Target, a DUF4760 domain-containing protein from unclassified Leptolyngbyaceae: MKSEVTDILNFFEEMALAINSKLVDENTLRGFFRGIVLTHVEKFYPWIKRRREIANSEKVFQSITELYERWQNGDGKQI

Starting antibody Fv: VH: EVQLQQSGAELVKAGASVKLSCPASGLNSTLDYMHWVKQRPEQGLEWIGRILPDEGLTKFDPKFQGKATITADTSSNTAYLQLSSLTSEDTAVYYCARQFITTIDYWGQGTTLTVSS VL: DIQMTQSSSSFSVSLGDRVTITCKATEDIRNRLAWYQQKPGSAPRLLISGASNLRTGVPSRFSGSGSGKDYTLSITSLQTEDVATYYCQQYYEAPVTFGGGTKLEIK

Folding the sequences together gives this model.
Amino acid sequence: MKSEVTDILNFFEEMALAINSKLVDENTLRGFFRGIVLTHVEKFYPWIKRRREIANSEKVFQSITELYERWQNGDGKQI
Amino acid sequence: EVQLQQSGAELVKAGASVKLSCPASGLNSTLDYMHWVKQRPEQGLEWIGRILPDEGLTKFDPKFQGKATITADTSSNTAYLQLSSLTSEDTAVYYCARQFITTIDYWGQGTTLTVSS
Amino acid sequence: DIQMTQSSSSFSVSLGDRVTITCKATEDIRNRLAWYQQKPGSAPRLLISGASNLRTGVPSRFSGSGSGKDYTLSITSLQTEDVATYYCQQYYEAPVTFGGGTKLEIK
């Protein structure tokens, strides 16, 4: 379970890094992946927080967190 | 809906300790940070610290190290703030607040603490 | 640690005005910035997260912008209920820190 969650989070982090570095077209990827990114980051955020506390670093999984907040923009959703 | 029902106002003598409570209701609240924030009369907001309730992991602003203790009871979904060696500088409103994902979104009504000499 | 500075402690404003409140961080906080509204006797209310994400139920006359170290909260067509103190807050790293607040007063 933890290995699978880490693999999923690493995949999203690598995708987010490529997007944030402008190596791929963000608008196209947002069209396909916005919903998936928002739901998965929200689902796994407890694991991200735990990893950050263990590492004593707020930078762990930084790229997917940046993408998550950027892709919420204009949505207005509050849970 | 998340609701934070903080304990009532406290009047406490200098030198004593006090423990403030923040029972929470709402889904999945045990997986997110609970924060404590101080606001002195007519002053700004000061972050005291936070707890991740499931893990008991805490972090504090250095100004509150040794002054504040934060605990949680996951069975009652309640966070606590204990303040020791009270002085007049501890007279303030104390807010608990829940982080929703990345940001603090839900605030309690605040507990007024008055420290008398 | 990251300090947040709101350069103005208060503004005198008129109804209908466009108001801009500024907030400056000592380090790049990568848009991990929130704006809160606080009225006397009440807890703060989250208006904006991620520098520019307007929260559900917040009137569209509120908006946020900025990047890096420099951020703004704008209110177009100021209403009576917008008279309050406004705080910025960074959540890029612990310790979490707030700006000193900017109070709006009707003139």
């Amino acid at each position: 379970m933890k290995s699978e969650v880490t693999d999923i989070l690493n995949f999203f982090e690598e995708m987010a890094l490529a997007i944030n570095s402008k190596l791929v077209d963000e608008n196209t990827l947002r069209g396909f992946f916005r919903g998936i990114v928002l739901t998965h980051v929200e689902k796994f955020y407890p694991w991200i927080k735990r990893r950050r506390e263990i590492a004593n670093s707020e930078k762990v999984f930084q790229s997917i967190t940046e993408l998550y907040e950027r892709w919420q923009n204009g949505d207005g959703k509050q849970i | 809906e998340v609701q934070l029902q903080q304990s009532g106002a406290e009047l406490v003598k200098a030198g004593a300790s006090v423990k403030l409570s923040c029972p929470a209701s709402g889904l999945n609240s045990t997986l997110d940070y609970m924060h404590w924030v101080k606001q002195r009369p007519e002053q700004g907001l000061e972050w005291i610290g936070r707890i991740l309730p499931d893990e008991g992991l805490t972090k504090f602003d250095p100004k509150f190290q040794g002054k504040a203790t934060i605990t949680a009871d996951t069975s009652s979904n309640t966070a606590y703030l204990q303040l020791s060696s009270l002085t007049s500088e501890d007279t303030a409103v104390y807010y608990c607040a829940r982080q929703f994902i990345t940001t603090i979104d839900y605030w309690g009504q605040g507990t007024t603490l008055t420290v008398s000499s | 640690d990251i300090q947040m500075t709101q350069s103005s402690s208060s503004f005198s404003v008129s109804l209908g005005d466009r108001v801009t409140i500024t907030c400056k961080a000592t380090e790049d906080i990568r848009n991990r910035l929130a704006w809160y509204q606080q009225k006397p006797g009440s807890a703060p209310r989250l208006l904006i997260s991620g520098a520019s994400n307007l929260r559900t139920g917040v009137p569209s006359r509120f908006s946020g912008s900025g990047s890096g170290k420099d951020y703004t909260l704008s209110i177009t067509s100021l209403q009576t209920e917008d008279v309050a103190t406004y705080y910025c807050q960074q959540y890029y790293e612990a310790p979490v820190t707030f700006g000193g607040g900017t109070k709006l007063e009707i003139k």

The site is largely helical and highly charged. The antibody's heavy chain meets the target's Glu42, Tyr45, Lys49, Glu53, Glu58 and Tyr68, its light chain reaches Lys59, Gln62 and Glu66, and both touch Glu69. Numbering is sequential along each chain. All structures and changes in binding described here are computed, and none has been measured. Each trial modifies the parent, meaning the best design so far.

The first trial combines heavy-chain Phe100 to Leu and Thr102 to Pro with light-chain Arg55 to His. The predicted effect on affinity is detrimental. The variant cannot be placed reliably on the target. Only Thr102 had a steady contact, hydrogen bonding to and packing against the target's Glu69. Proline lacks the hydroxyl and constrains the backbone, making it a plausible but unproven cause. The parent stays.

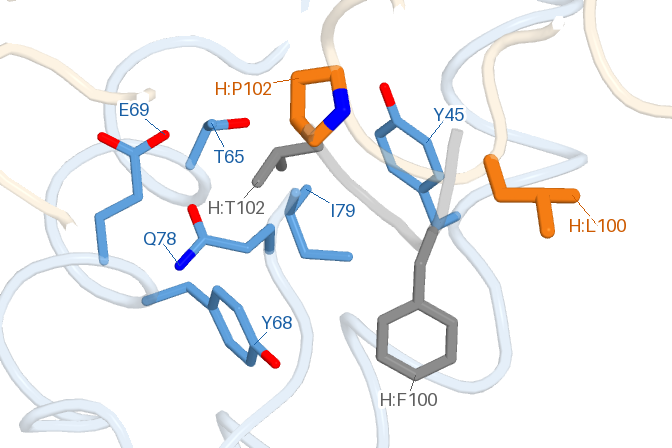
Heavy-chain Thr102 to Pro and Phe100 to Leu near the target's Tyr68 and Glu69, with old side chains gray, new ones orange and target residues blue. Each close-up shows one of several predicted models, with close polar atoms joined by dashes; the description keeps to bonds found in a majority of the models.

Next, heavy-chain Ile101 to Leu is assessed alone, and the computed verdict is unfavorable. Isoleucine packs against the target's Glu42, Tyr45 and Tyr68, whereas leucine yields no dependable pose and is dropped. The two are isomers, so this spot seems to need a particular shape as well as hydrophobicity.

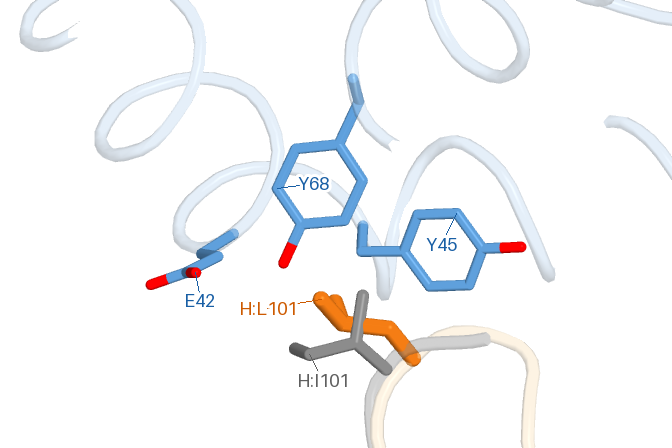
Heavy-chain Ile101 to Leu, laid onto the parent's pose, beside the target's Glu42, Tyr45 and Tyr68.

Introduced together, heavy-chain Leu52 to Asp and light-chain Tyr91 to Arg improve the predicted affinity. Leu52 only grazed the target's Lys49, but aspartate forms a salt bridge with it, while heavy-chain Asp32 loses its own. Arg91 turns a hydrogen bond with the target's Glu69 into a salt bridge. Both supply a complementary charge, either could explain the gain, and both are kept.

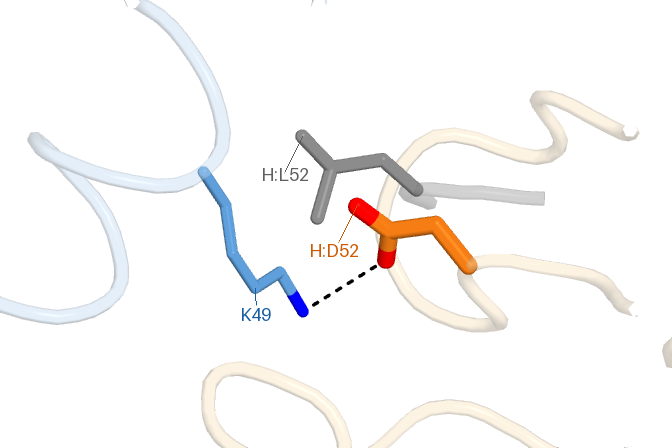
Heavy-chain Leu52 to Asp beside the target's Lys49.

The modeled complex suggests that heavy-chain Gln99 to Arg tightens binding. Glutamine hardly reached the target's Tyr45. The longer, positive arginine forms a salt bridge with the target's Glu58, which heavy-chain Arg50 gives up. It also lies near the target's Arg52, but the gains apparently outweigh that repulsion. This variant becomes the parent.

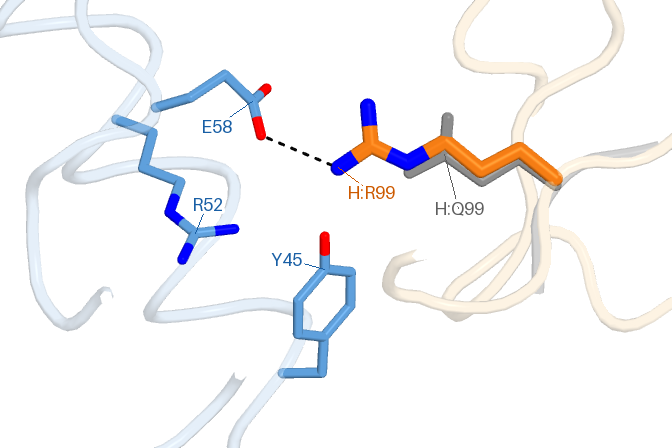
Heavy-chain Gln99 to Arg among the target's Tyr45, Arg52 and Glu58.

With heavy-chain Leu31 to Ile and Arg99 to Tyr plus light-chain Glu93 to Tyr, the antibody is expected to bind much more loosely. The pose shifts, and position 31 leaves the target's Glu42 and Tyr45. The neutral tyrosines forfeit the salt bridges from Arg99 to the target's Glu58 and from Glu93 to its Lys59, probably a large part of the cost. None is retained.

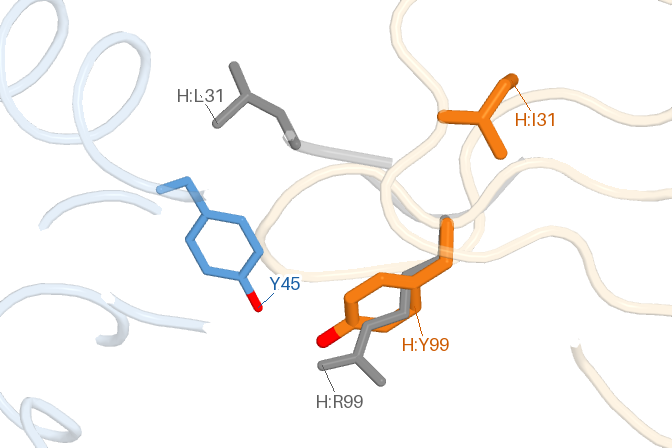
Heavy-chain Leu31 to Ile and Arg99 to Tyr near the target's Tyr45, with the parent laid onto the new pose.

For heavy-chain Tyr33 to Trp with light-chain Arg32 to Ser and Tyr92 to Phe, the predicted effect is strongly detrimental. The bulkier Trp33 rests on the target's Glu53 instead of Tyr45 and Lys49. Serine, short and neutral, loses Arg32's hydrogen bonds to Gln62 and salt bridge to Glu66, and Phe92 no longer leans on Lys59. The blame cannot be divided, and the parent stands.

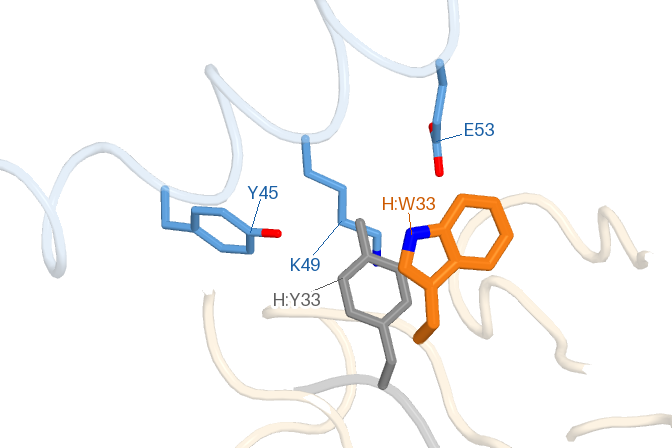
Heavy-chain Tyr33 to Trp with the target's Tyr45, Lys49 and Glu53.

Light-chain Arg55 to His is now evaluated alone, and the computed verdict is inconsequential. Both side chains merely brush the target's Asn73, so there seems little to lose here. This hints that the first trial's setback came from the heavy chain, although the parent has since changed. Arginine stays.

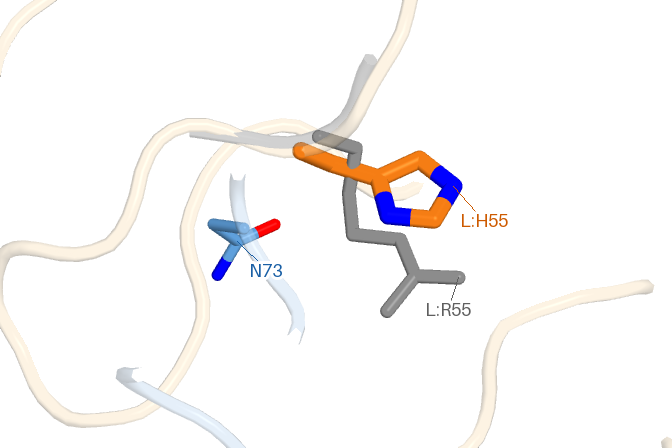
Light-chain Arg55 to His beside the target's Asn73.

Heavy-chain Leu57 to Lys and light-chain Arg55 to Leu give a predicted affinity that is badly compromised. Leu57 packed against the target's Glu53, and lysine, despite its opposite charge, scarcely touches it. Position 55 remains marginal, while heavy-chain Leu31 loses its hold on the target's Glu42 and Tyr45. Lost packing may explain the result, and both substitutions are discarded.

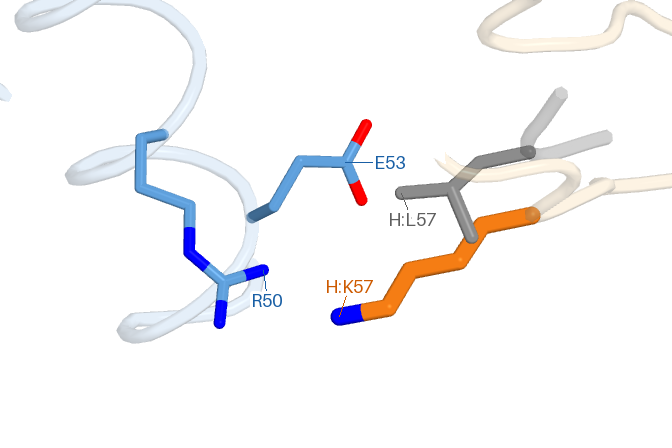
Heavy-chain Leu57 to Lys near the target's Arg50 and Glu53.

Modeling suggests that heavy-chain Tyr33 to Glu and Arg50 to Asn, with light-chain Ser49 to Tyr, greatly loosen binding. No trustworthy pose emerges. The substitutions remove the ring that lay against the target's Tyr45 and Lys49, the charge that paired with Glu53, and a small framework residue hydrogen bonded to Glu69, where tyrosine may be too large. The parent is unchanged.

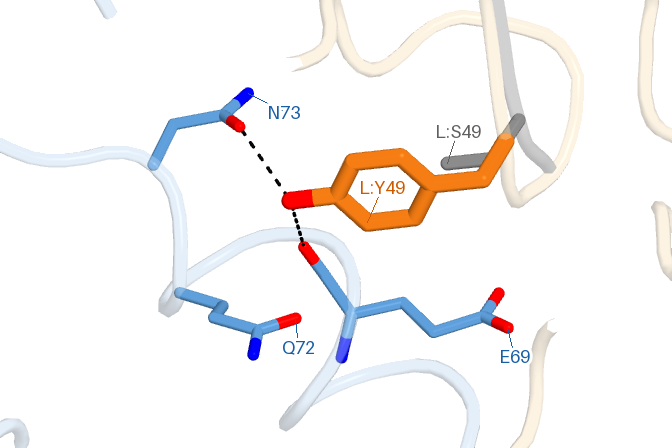
Light-chain Ser49 to Tyr near the target's Glu69, Gln72 and Asn73.

Carrying heavy-chain Tyr33 to Leu and light-chain Arg32 to Lys and Gly50 to Arg, the antibody is expected to bind far more weakly. Its placement is again uncertain. The Tyr33 ring is gone, and lysine keeps Arg32's charge with fewer hydrogen bond donors. Gly50 bonded to the target's Glu69 through its backbone, perhaps leaving no room for arginine. All are set aside.

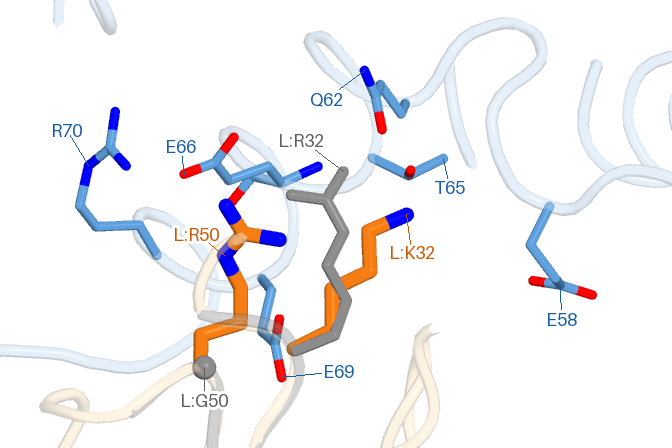
Light-chain Arg32 to Lys and Gly50 to Arg, laid onto the parent's pose, near the target's Gln62, Glu66 and Glu69.

Heavy-chain Asp54 to Glu and Phe100 to His, with light-chain Arg30 to Ser, have a beneficial predicted effect. Phe100 packed against the target's Tyr68 and Gln72. Histidine, a polar ring, keeps the Tyr68 packing and adds a hydrogen bond to it. Glu54 makes no steady contact, nor does either residue at position 30, so His100 is the likeliest contributor, though it is not tested alone. All three carry forward.

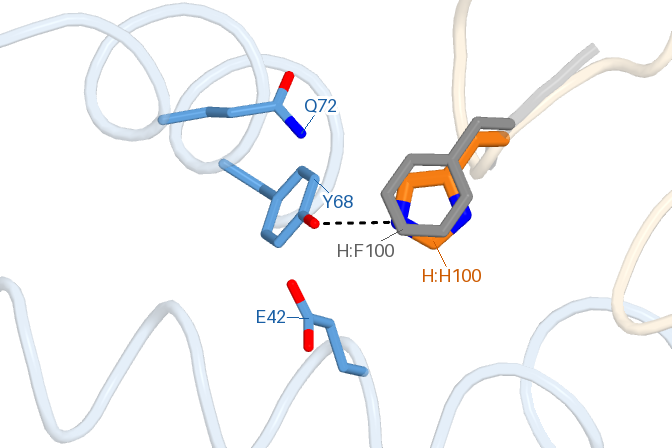
Heavy-chain Phe100 to His with the target's Glu42, Tyr68 and Gln72.

A variant with heavy-chain Thr30 to Ser, Pro53 to Leu and Thr102 to Val receives a favorable computed verdict. Ser30 restores a backbone hydrogen bond to the target's Lys49, while position 53 stays out of contact. Valine matches threonine's shape and still packs against the target's Glu69, without the hydrogen bond. That bond thus seems dispensable, and any harm from the earlier proline more likely reflects shape or backbone strain. The set is adopted.

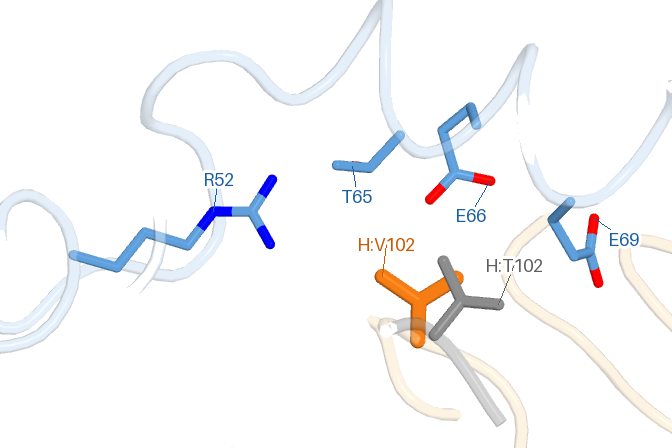
Heavy-chain Thr102 to Val near the target's Thr65, Glu66 and Glu69.

Heavy-chain Met34 to Ile with light-chain Arg91 to Lys and Val96 to Pro improves the predicted affinity. Arg91 had by now moved to the target's Glu66, and lysine returns the salt bridge to Glu69. Positions 34 and 96 make no steady target contact, so any contribution is presumably indirect. Heavy-chain Arg50 also regains the target's Glu58. This becomes the parent.

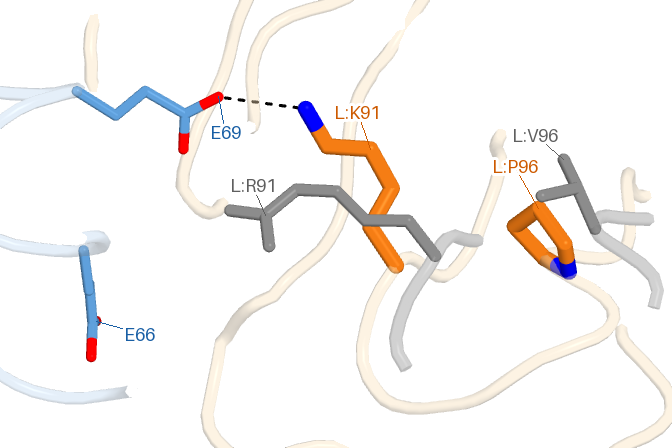
Light-chain Arg91 to Lys and Val96 to Pro, with the target's Glu66 and Glu69.

The model suggests that heavy-chain Leu31 to Ile with light-chain Leu54 to Phe loosens binding. Locally, little explains this: Ile31 keeps the target's Glu42 and Tyr45 and adds Pro46, while Phe54 keeps a backbone bond to Asn73 and adds Gln78. The cost may lie elsewhere, since heavy-chain Glu54 and light-chain Arg55 lose polar contacts they had acquired with the target's Lys49, Glu69 and Gln72. The parent stays.

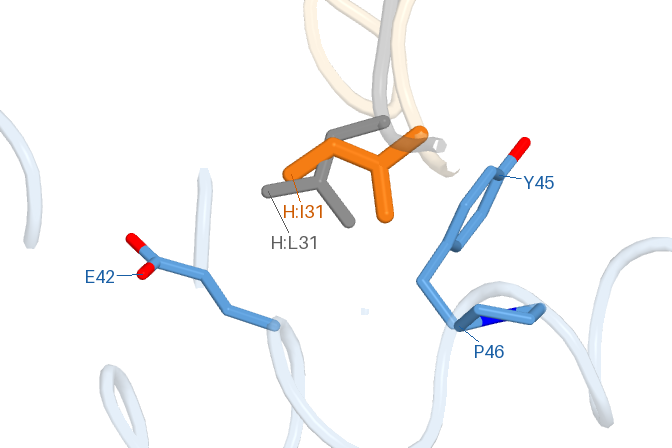
Heavy-chain Leu31 to Ile beside the target's Glu42, Tyr45 and Pro46.

With heavy-chain Ile101 to Phe and Tyr106 to Arg plus light-chain Ser30 to Gly, binding is expected to be much looser. The complex cannot be modeled with confidence. Tyr106 and Ser30 were peripheral, whereas Ile101 nestled among the target's Glu42, Tyr45, Thr65 and Tyr68. As with leucine, a mismatch in shape is the likely problem, and the variant is dropped.

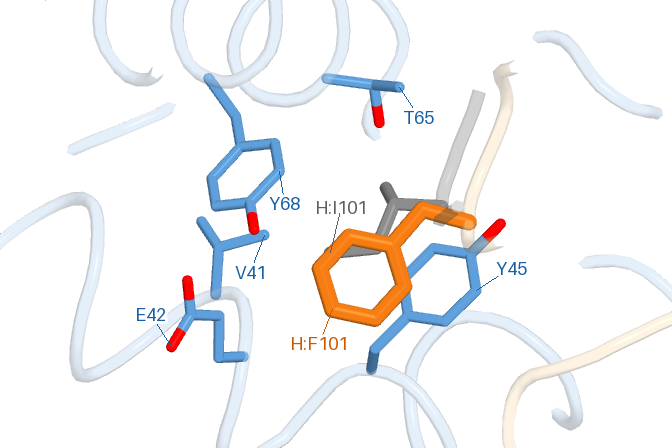
Heavy-chain Ile101 to Phe among the target's Val41, Glu42, Tyr45, Thr65 and Tyr68.

The best design overall is the one that introduced light-chain Lys91, and it is predicted to bind far better than the starting antibody: VH: EVQLQQSGAELVKAGASVKLSCPASGLNSSLDYIHWVKQRPEQGLEWIGRIDLEEGLTKFDPKFQGKATITADTSSNTAYLQLSSLTSEDTAVYYCARRHIVTIDYWGQGTTLTVSS VL: DIQMTQSSSSFSVSLGDRVTITCKATEDISNRLAWYQQKPGSAPRLLISGASNLRTGVPSRFSGSGSGKDYTLSITSLQTEDVATYYCQQKYEAPPTFGGGTKLEIK

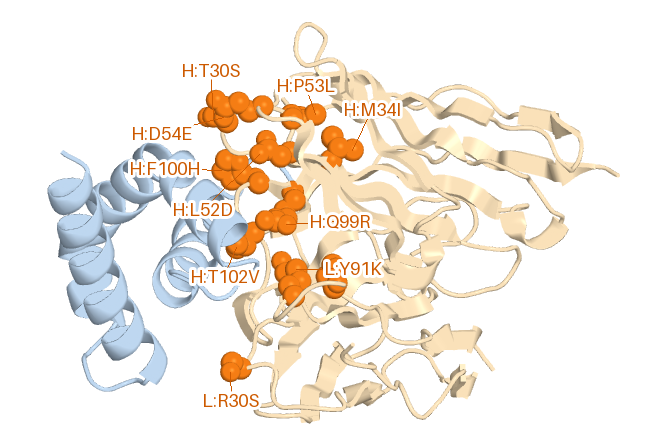
The final complex, with the target pale blue, the antibody pale orange and side chains that differ from the start as orange spheres.

For this target, the predictions favor a closely fitted core surrounded by complementary charges. Around the target's Tyr45 and Tyr68, they favor heavy-chain isoleucine at 101, leucine at 31, tyrosine at 33 and a polar ring at 100, with a small branched residue at 102 against Thr65 and Glu69. The target's Lys49 suits acids at heavy-chain 52 and 54, Glu58 suits arginines at heavy-chain 99 and 50, and Glu53 suits the packing of heavy-chain Leu57. On the light chain, a positive residue at 91 answers the target's Glu69, and an acid at 93 answers Lys59.

The predictions argue against reshaping heavy-chain Ile101. Less directly, since these substitutions came in groups, they disfavor replacing heavy-chain Tyr33 or light-chain Arg32, neutralizing paired charges, and adding bulk at light-chain 49 and 50.